Client: The target is UPF0235 protein GGD88_003642 from Rhodospirillaceae: MTDWADPESDAALPLTPDPEGARLVVRLTPKAARDGIEGLAADADGRPHLRVSVTAVPEAGKANAALVGLLAKRWKLPKRAIAVVAGATDRRKTLRITADAATVEDLTRRLRSLPRR

The starting nanobody, numbered sequentially along its chain, is: DVQLVESGGGLVQAGGSLRLSCAASGFTYGFYSDYWGRQAPGKGREWVSGIRALSGSTAYASSVKGRFTISRDNAKNTLYLQMNNLKPEDTALYYCARLERRFGERSKLYWGQGTQVTVSS

Backbone model:
Amino acid sequence: MTDWADPESDAALPLTPDPEGARLVVRLTPKAARDGIEGLAADADGRPHLRVSVTAVPEAGKANAALVGLLAKRWKLPKRAIAVVAGATDRRKTLRITADAATVEDLTRRLRSLPRR
Amino acid sequence: DVQLVESGGGLVQAGGSLRLSCAASGFTYGFYSDYWGRQAPGKGREWVSGIRALSGSTAYASSVKGRFTISRDNAKNTLYLQMNNLKPEDTALYYCARLERRFGERSKLYWGQGTQVTVSS
């Protein structure tokens, strides 16, 4: 199992663990050509986020539901474990992920392997 | 006024052991990942071990796996590196680092000043 990370790599992650799971910052692009987890990026202030695209339109929670569905499928989590808790009408969203520490560690490894954009 | 202070370095013969400590103070938020790194003269930094916040899972560089053990005592806010079967190539300045991640904010990496480990043949 390859699980080594250095502190700079860990600092670039948009996932912040806590006792109930983690919080995740996503920048969502709706009406994209395809659904996809695109990679890691940072805003101008250096705050990291996960770039995600969905084909769904940006109306009435459809893009948010598509985001949750995509992540749940890719990460093999129940949809109820992933909630949009801030930024519901904004491209930059905060998700709460309810999960045990082992699952959060697995998500950390998955995120670390993504390209930097 | 956060601070990381390493101790426990010194001169040791090859095959010997040392235990390094890193005392943390002034940190007010509770979930940190902690790391040991080292730097030999004329070389770049090498990260040798880490321990994750919350899960406590550990990782090691291949050069030290099986010989070094990272541990943390949260009650004492102290990080340890047990180094066994030391080799001359382990000679370096050893430093701890702490990653502070607050949700929605820029991550901050804090560094100690280091403690010298010298392994003679």

Consultant: Every structure and binding effect here is computed rather than measured.

Client: The first round is Y35F+G104R. The binder's Tyr35 rests on target Pro7 and hydrogen-bonds to Asp10, while Gly104 grazes target Arg47. What is your best estimate: does the pair strengthen, weaken or preserve binding?

Consultant: It weakens binding greatly, by this estimate, so the start remains the incumbent, our best design so far. No reliable bound structure emerges. Phenylalanine lacks the hydroxyl that reaches Asp10, and arginine puts bulk and a like charge near Arg47. Either could be responsible.

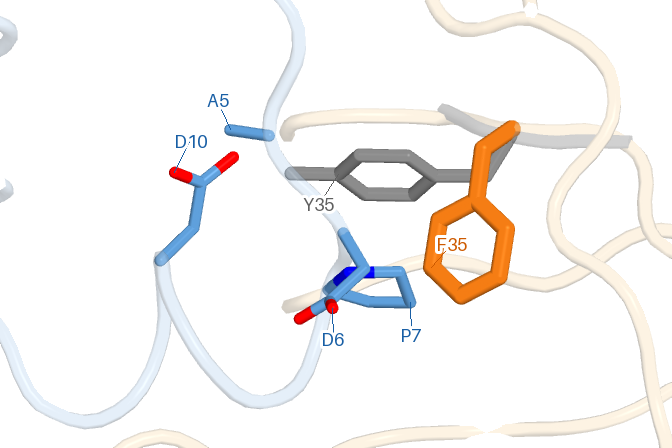
Y35F is overlaid on the incumbent's pose near target Pro7 and Asp10, with the old side chain gray, the new one orange and target residues blue. Here and below, any dashes link polar atoms that lie close in one sampled model; the text goes by what most predictions agree on, which may be fewer bonds.

Client: In CDR3, Arg101 hydrogen-bonds to the target backbone at Asp10 and Leu15, and Arg106 brushes target Asp45, Gly46 and Arg47. Is R101Y+R106P tolerated without loss of affinity?

Consultant: No, predicted affinity falls sharply, and the binder cannot be placed with confidence. Losing the Arg101 bonds may matter, or proline may distort the loop by restricting its backbone. Neither mutation is kept.

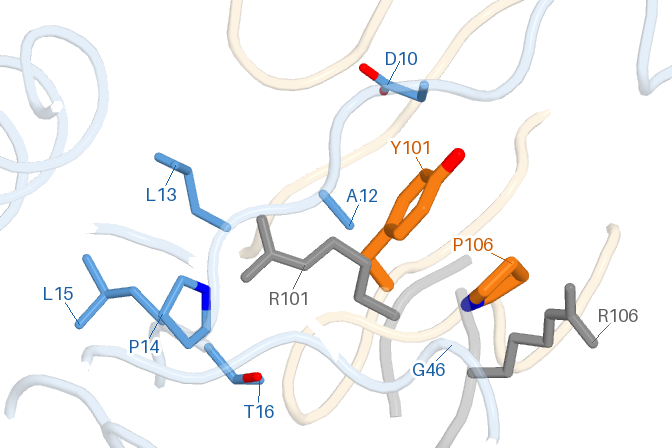
R101Y+R106P is shown with target Asp10, Leu15, Thr16 and Gly46.

Client: Phe103 in CDR3 lies across Thr16, Arg23, Val25 and Thr94 on the target's strands. Compared with the incumbent, does the F103V version have improved binding?

Consultant: Yes, modelled binding improves, and this becomes the incumbent. Valine keeps Thr16 and Arg23 but no longer reaches Val25 or Thr94. A small hydrophobic group seems sufficient here, though the contacts don't explain the gain.

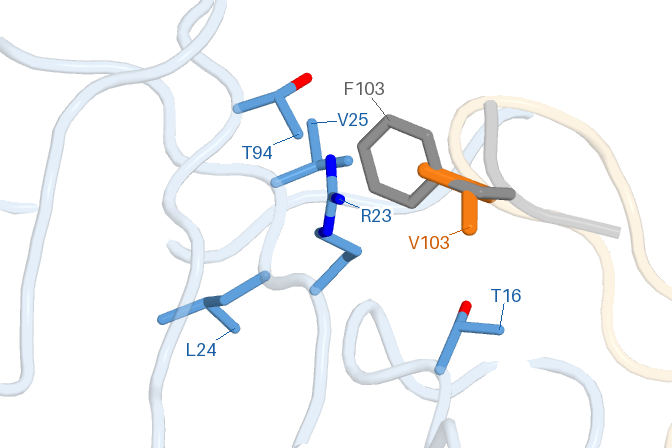
F103V is shown against target Thr16, Arg23, Val25 and Thr94.

Client: The binder's Arg106 now hydrogen-bonds to the backbone of target Asp45, and Leu109, also in CDR3, sits on target Pro7. Quick check on R106S+L109F: gain, loss, or wash?

Consultant: A predicted loss, so the incumbent stays. Ser106 bonds to the target's Gly46 backbone instead, and Phe109 touches target Pro7 and Glu8. Elsewhere, binder Leu54 gains target Pro19, but binder Arg52 loses a salt bridge to target Glu105. That loss may outweigh the added packing.

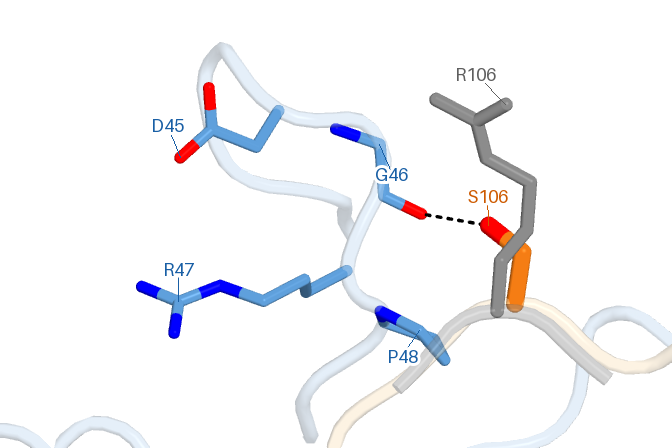
R106S is shown beside target Asp45, Gly46, Arg47 and Pro48.

Client: Ala59 in CDR2 nestles against target Trp4. Would you estimate that A59S strengthens, weakens or preserves binding?

Consultant: Preserves it, by this estimate. Serine gives up the Trp4 contact and only skims target Ala5, which suggests that alanine's small nonpolar contact contributes little. The incumbent keeps Ala59.

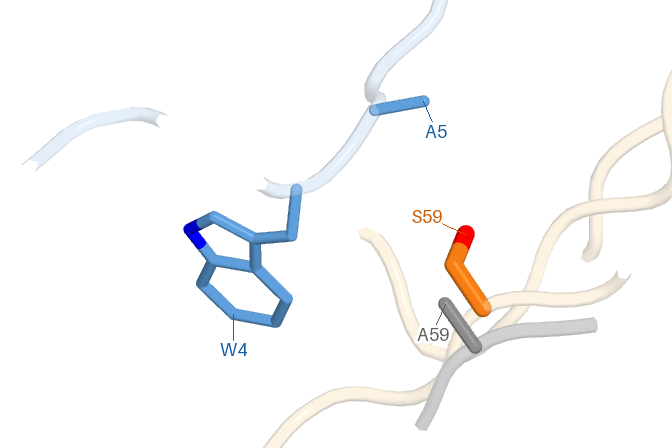
A59S is shown near target Trp4 and Ala5.

Client: Ser57 in CDR2 just reaches target Glu105, while Leu99 in CDR3 presses on Asp10 and Ala11 in a target helix. Is S57G+L99Y tolerated?

Consultant: No, much of the predicted affinity is lost, with no dependable pose, and both are dropped. Tyrosine may be too large for the space against the helix, or glycine may loosen CDR2. This round cannot separate the two.

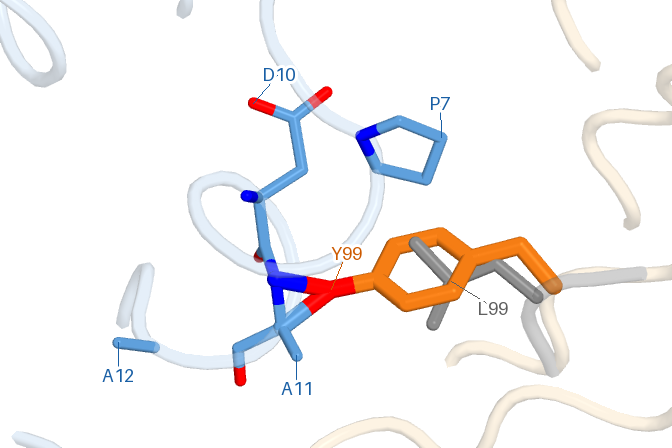
L99Y is shown with target Pro7, Asp10, Ala11 and Ala12.

Client: Phe31 in CDR1 leans on target Pro19, and Ser107 in CDR3 on target Ala11. Does F31V+S107G improve on the incumbent?

Consultant: Yes, computed binding improves, and both mutations carry forward. Val31 only grazes target Pro17, while Gly107 forms a backbone-to-backbone hydrogen bond with Ala11. Binder Arg106 trades its bond to target Asp45 for packing against Ala12. Glycine may let the loop settle closer to the helix, but neither mutation can take the credit alone.

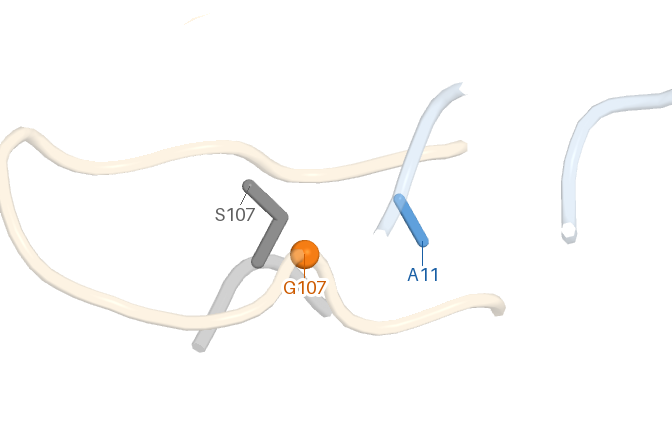
S107G is shown next to target Ala11.

Client: Tyr35 in CDR1 now rests on target Trp4 and Pro7. Arg52 in CDR2 forms salt bridges with target Asp10 and Glu105, though it lies near the target's positive Arg112. Y35Q+R52I: gain, loss, or wash?

Consultant: Loss, as modelled, so neither is kept. Gln35 retains both packing partners, but Ile52 touches only Trp4. Binder Trp47 also loses target Asp6 and Pro7, although binder Arg106 gains a salt bridge to target Glu8. Removing the positive charge between two acidic residues is a plausible cost, as is losing the ring at 35.

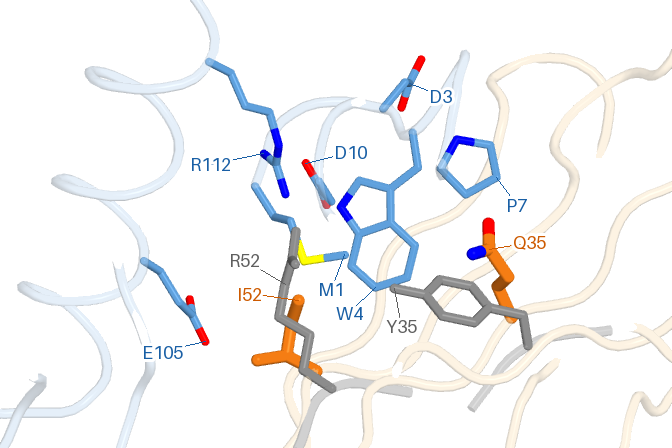
Y35Q+R52I is shown with target Trp4, Pro7, Asp10, Glu105 and Arg112.

Client: With the binder's Tyr35 still against target Trp4 and Pro7, is Y35F tolerated on its own?

Consultant: Yes, with predicted affinity about unchanged, and tyrosine stays. Phenylalanine makes the same contacts, so the hydroxyl seems dispensable here. That casts suspicion on G104R in the first round, although Tyr35 has a hydrogen bond to lose in that design.

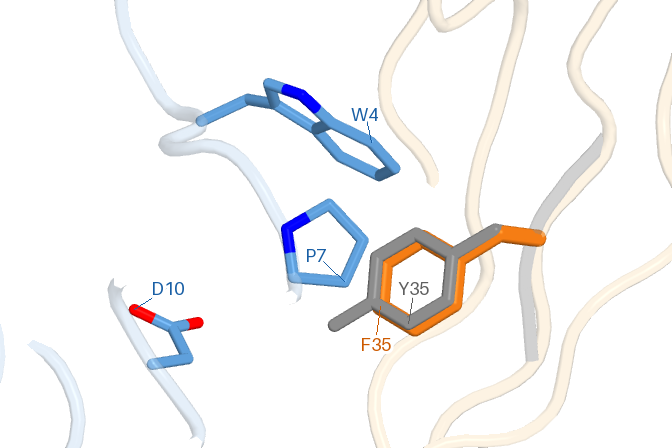
Y35F is shown against target Trp4, Pro7 and Asp10.

Client: Ser55 in CDR2 lightly touches Ala101 and Glu105 on a target helix. By your estimate, does S55K strengthen, weaken or preserve binding?

Consultant: It is expected to preserve it, leaving the incumbent in place. Lysine lies against Ala101 but forms no salt bridge with target Glu105, which may be why the added charge brings no benefit.

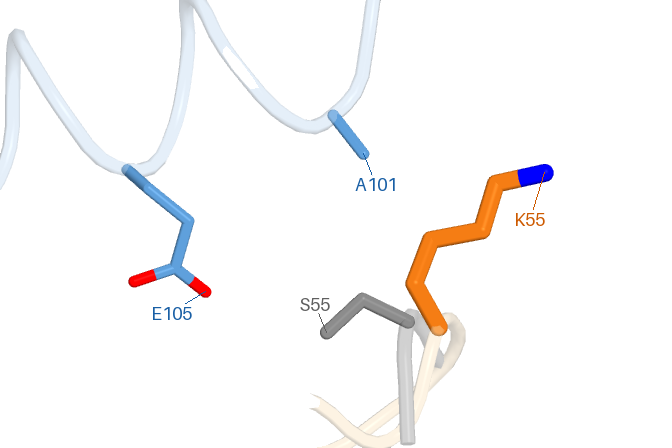
S55K is shown beside target Ala101 and Glu105.

Client: Y35D+G107E replaces the binder's ring on target Trp4 and Pro7, and its glycine bonded to target Ala11. Does this version bind better than the incumbent?

Consultant: No, predicted binding declines steeply, without a trustworthy pose, and the pair is discarded. Both mutations bring negative charge toward a target stretch that already carries Asp6, Glu8 and Asp10. Repulsion is a reasonable guess, along with lost aromatic packing.

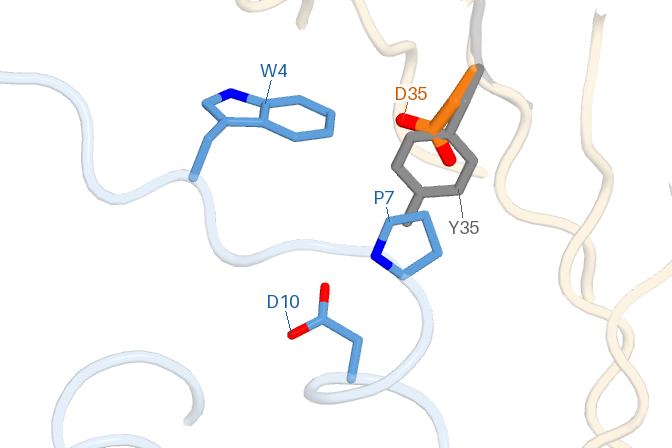
Y35D is overlaid on the incumbent's pose near target Trp4, Pro7 and Asp10.

Client: Y35M+G107T puts uncharged residues at those same contacts. Gain, loss, or wash?

Consultant: A large predicted loss, again with no convincing placement, so the incumbent holds. Added charge cannot explain this one. Methionine may substitute poorly for a flat ring, or threonine, which branches close to the backbone, may not fit the loop shape that glycine allows.

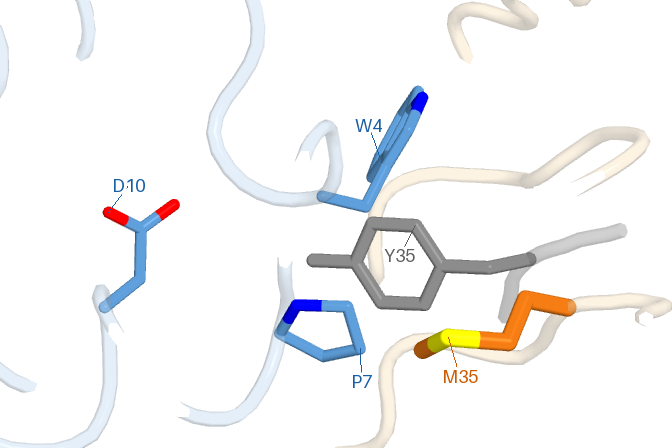
Y35M is shown with target Trp4, Pro7 and Asp10.

Client: G107R changes only the binder glycine that bonds to target Ala11. Does it strengthen, weaken or preserve binding?

Consultant: Preserves it, by this estimate, and Gly107 stays. On the target, arginine touches Ala11 and Pro48 and hydrogen-bonds to Thr16 and the backbone of Leu13 and Leu15. A long, flexible side chain can apparently fit, though its new contacts may only offset the lost backbone bond and some lost packing elsewhere.

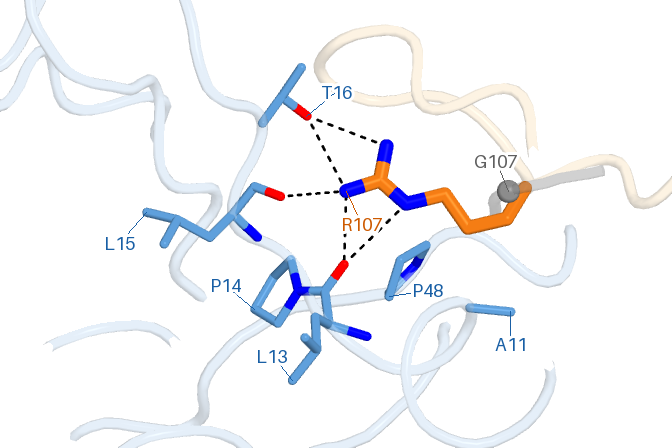
G107R is shown among target Ala11, Leu13, Leu15, Thr16 and Pro48.

Client: Binder Tyr35 covers target Trp4 and Pro7, and binder Ser55 skims target Ala101 and Glu105. Is Y35S+S55N tolerated without loss of affinity?

Consultant: No, computed affinity drops, so neither is adopted. Asn55 contacts Ala101 and hydrogen-bonds to target Glu105, but Ser35 no longer reaches Pro7, and binder Trp47 shifts from target Asp6 to Ala5. Serine may be too small to fill the space the ring leaves.

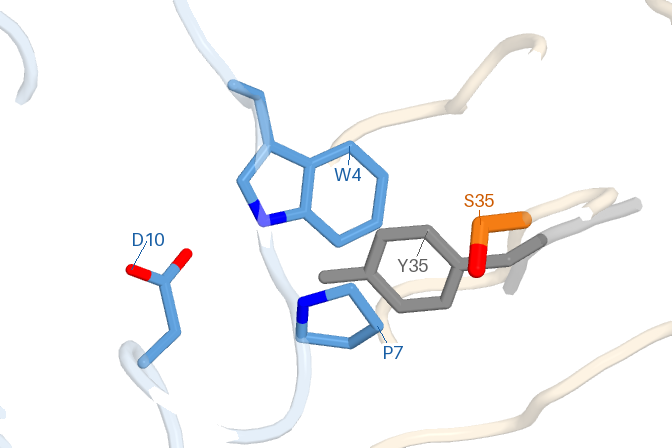
Y35S is shown near target Trp4, Pro7 and Asp10.

Client: Gly50 in CDR2 hardly meets target Trp4, and Arg101 in CDR3 hydrogen-bonds to the target's Leu15 backbone. Compared with the incumbent, does G50D+R101Y have improved binding?

Consultant: Yes, predicted binding improves, making this the incumbent. Asp50 hydrogen-bonds to the target's Ala5 backbone, and Tyr101 lies on target Thr16 and Pro17. Binder Val31, Glu105 and Arg106 gain contacts with target Pro17, Arg47 and Glu8, respectively, while binder Tyr35 loses Trp4 and binder Ser57 loses a bond to target Glu105. A new polar anchor and a ring against proline could both help. Since R101Y is accommodated here, R106P looks the likelier problem in the second round.

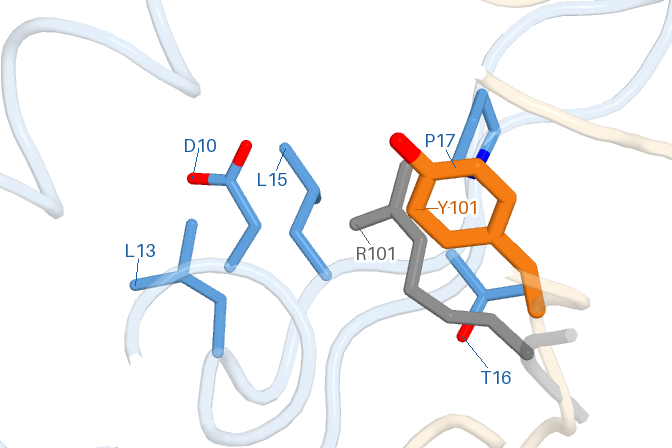
R101Y is shown with target Asp10, Leu15, Thr16 and Pro17.

Client: The binder's Val103 touches target Thr16 and Arg23. Quick check on going back with V103F: gain, loss, or wash?

Consultant: A wash, as predicted, so valine stays. The ring regains target Val25 and Thr94, but binder Val31, Glu105 and Arg106 each lose packing. Valine's earlier advantage therefore seems to depend on the surrounding sequence.

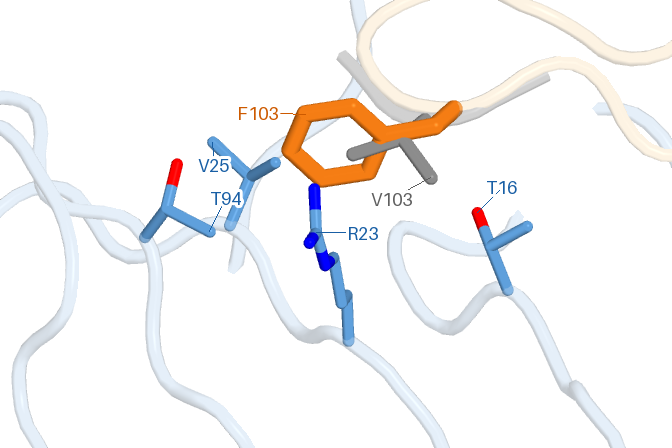
V103F is shown against target Thr16, Arg23, Val25 and Thr94.

Client: Binder Tyr35 now sits on target Pro7 and again hydrogen-bonds to Asp10, while Arg102 in CDR3 brushes target Thr16. What is your estimate for Y35E+R102S: stronger, weaker or preserved binding?

Consultant: Far weaker, by this estimate, with no reliable pose, and the incumbent stands. Replacing the ring with an acid beside Asp10 probably hurts, and removing Arg102 makes the binder more negative still. Their shares are unknown.

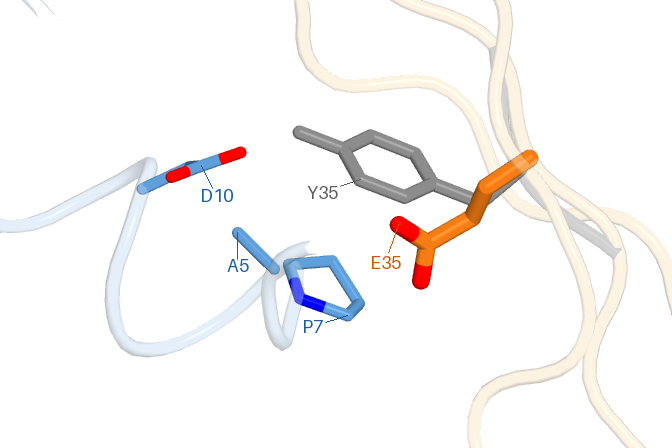
Y35E is overlaid on the incumbent's pose near target Ala5, Pro7 and Asp10.

Client: The binder's Gly107 still has its backbone bond to target Ala11. Is G107Y tolerated?

Consultant: No, predicted affinity falls heavily, and glycine stays. Tyrosine touches target Ala11 and Leu13 and hydrogen-bonds to Leu13, Leu15 and Thr16, but the Ala11 bond goes, as does some packing by binder Val31, Arg52 and Arg106. Arginine makes similar contacts without a penalty in the previous incumbent, so contacts alone don't explain this. A rigid ring may be harder to accommodate.

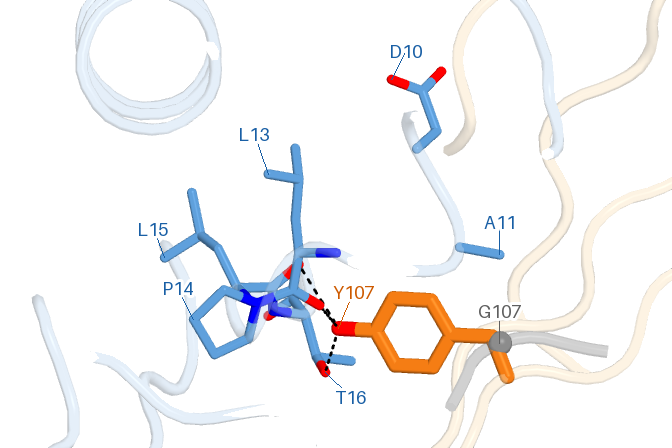
G107Y is shown among target Ala11, Leu13, Leu15 and Thr16.

Client: Which variant ranks best overall?

Consultant: The one carrying F31V+G50D+R101Y+F103V+S107G, which has a confidently modelled interface and is predicted to bind far better than the start: DVQLVESGGGLVQAGGSLRLSCAASGFTYGVYSDYWGRQAPGKGREWVSDIRALSGSTAYASSVKGRFTISRDNAKNTLYLQMNNLKPEDTALYYCARLEYRVGERGKLYWGQGTQVTVSS

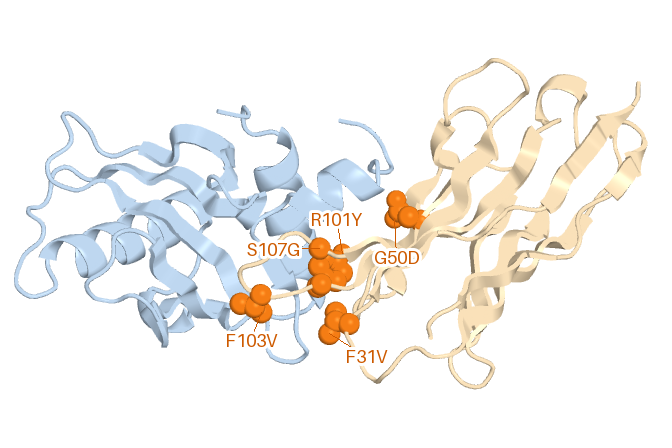
The whole final complex is shown with the target pale blue, the binder pale orange and side chains that differ from the start as orange spheres.

Client: So what does this target want from a binder?

Consultant: The predictions favor close packing along the target's stretch from Trp4 to Ala12. On the binder, that means an aromatic ring at 35, framework Trp47 and leucines at 99 and 109. They also favor Arg52 and Arg106 pairing with target Asp10 and Glu8, and Gly107 bonding to the target's Ala11 backbone.

Binder Asp50, reaching the target's Ala5 backbone, and Tyr101, over target Thr16 and Pro17, are favored as a pair. Valine suffices at binder positions 31 and 103, while 55 and 59 show some latitude.

The clearest thing to avoid is tyrosine at 107. On the weaker evidence of paired mutations, the predictions also disfavor nonaromatic residues at 35, especially acids, along with losing Arg52 or Arg106, tyrosine at 99, arginine at 104, and glutamate or threonine at 107. They appear to reward a well-fitting CDR3 more than extra contacts.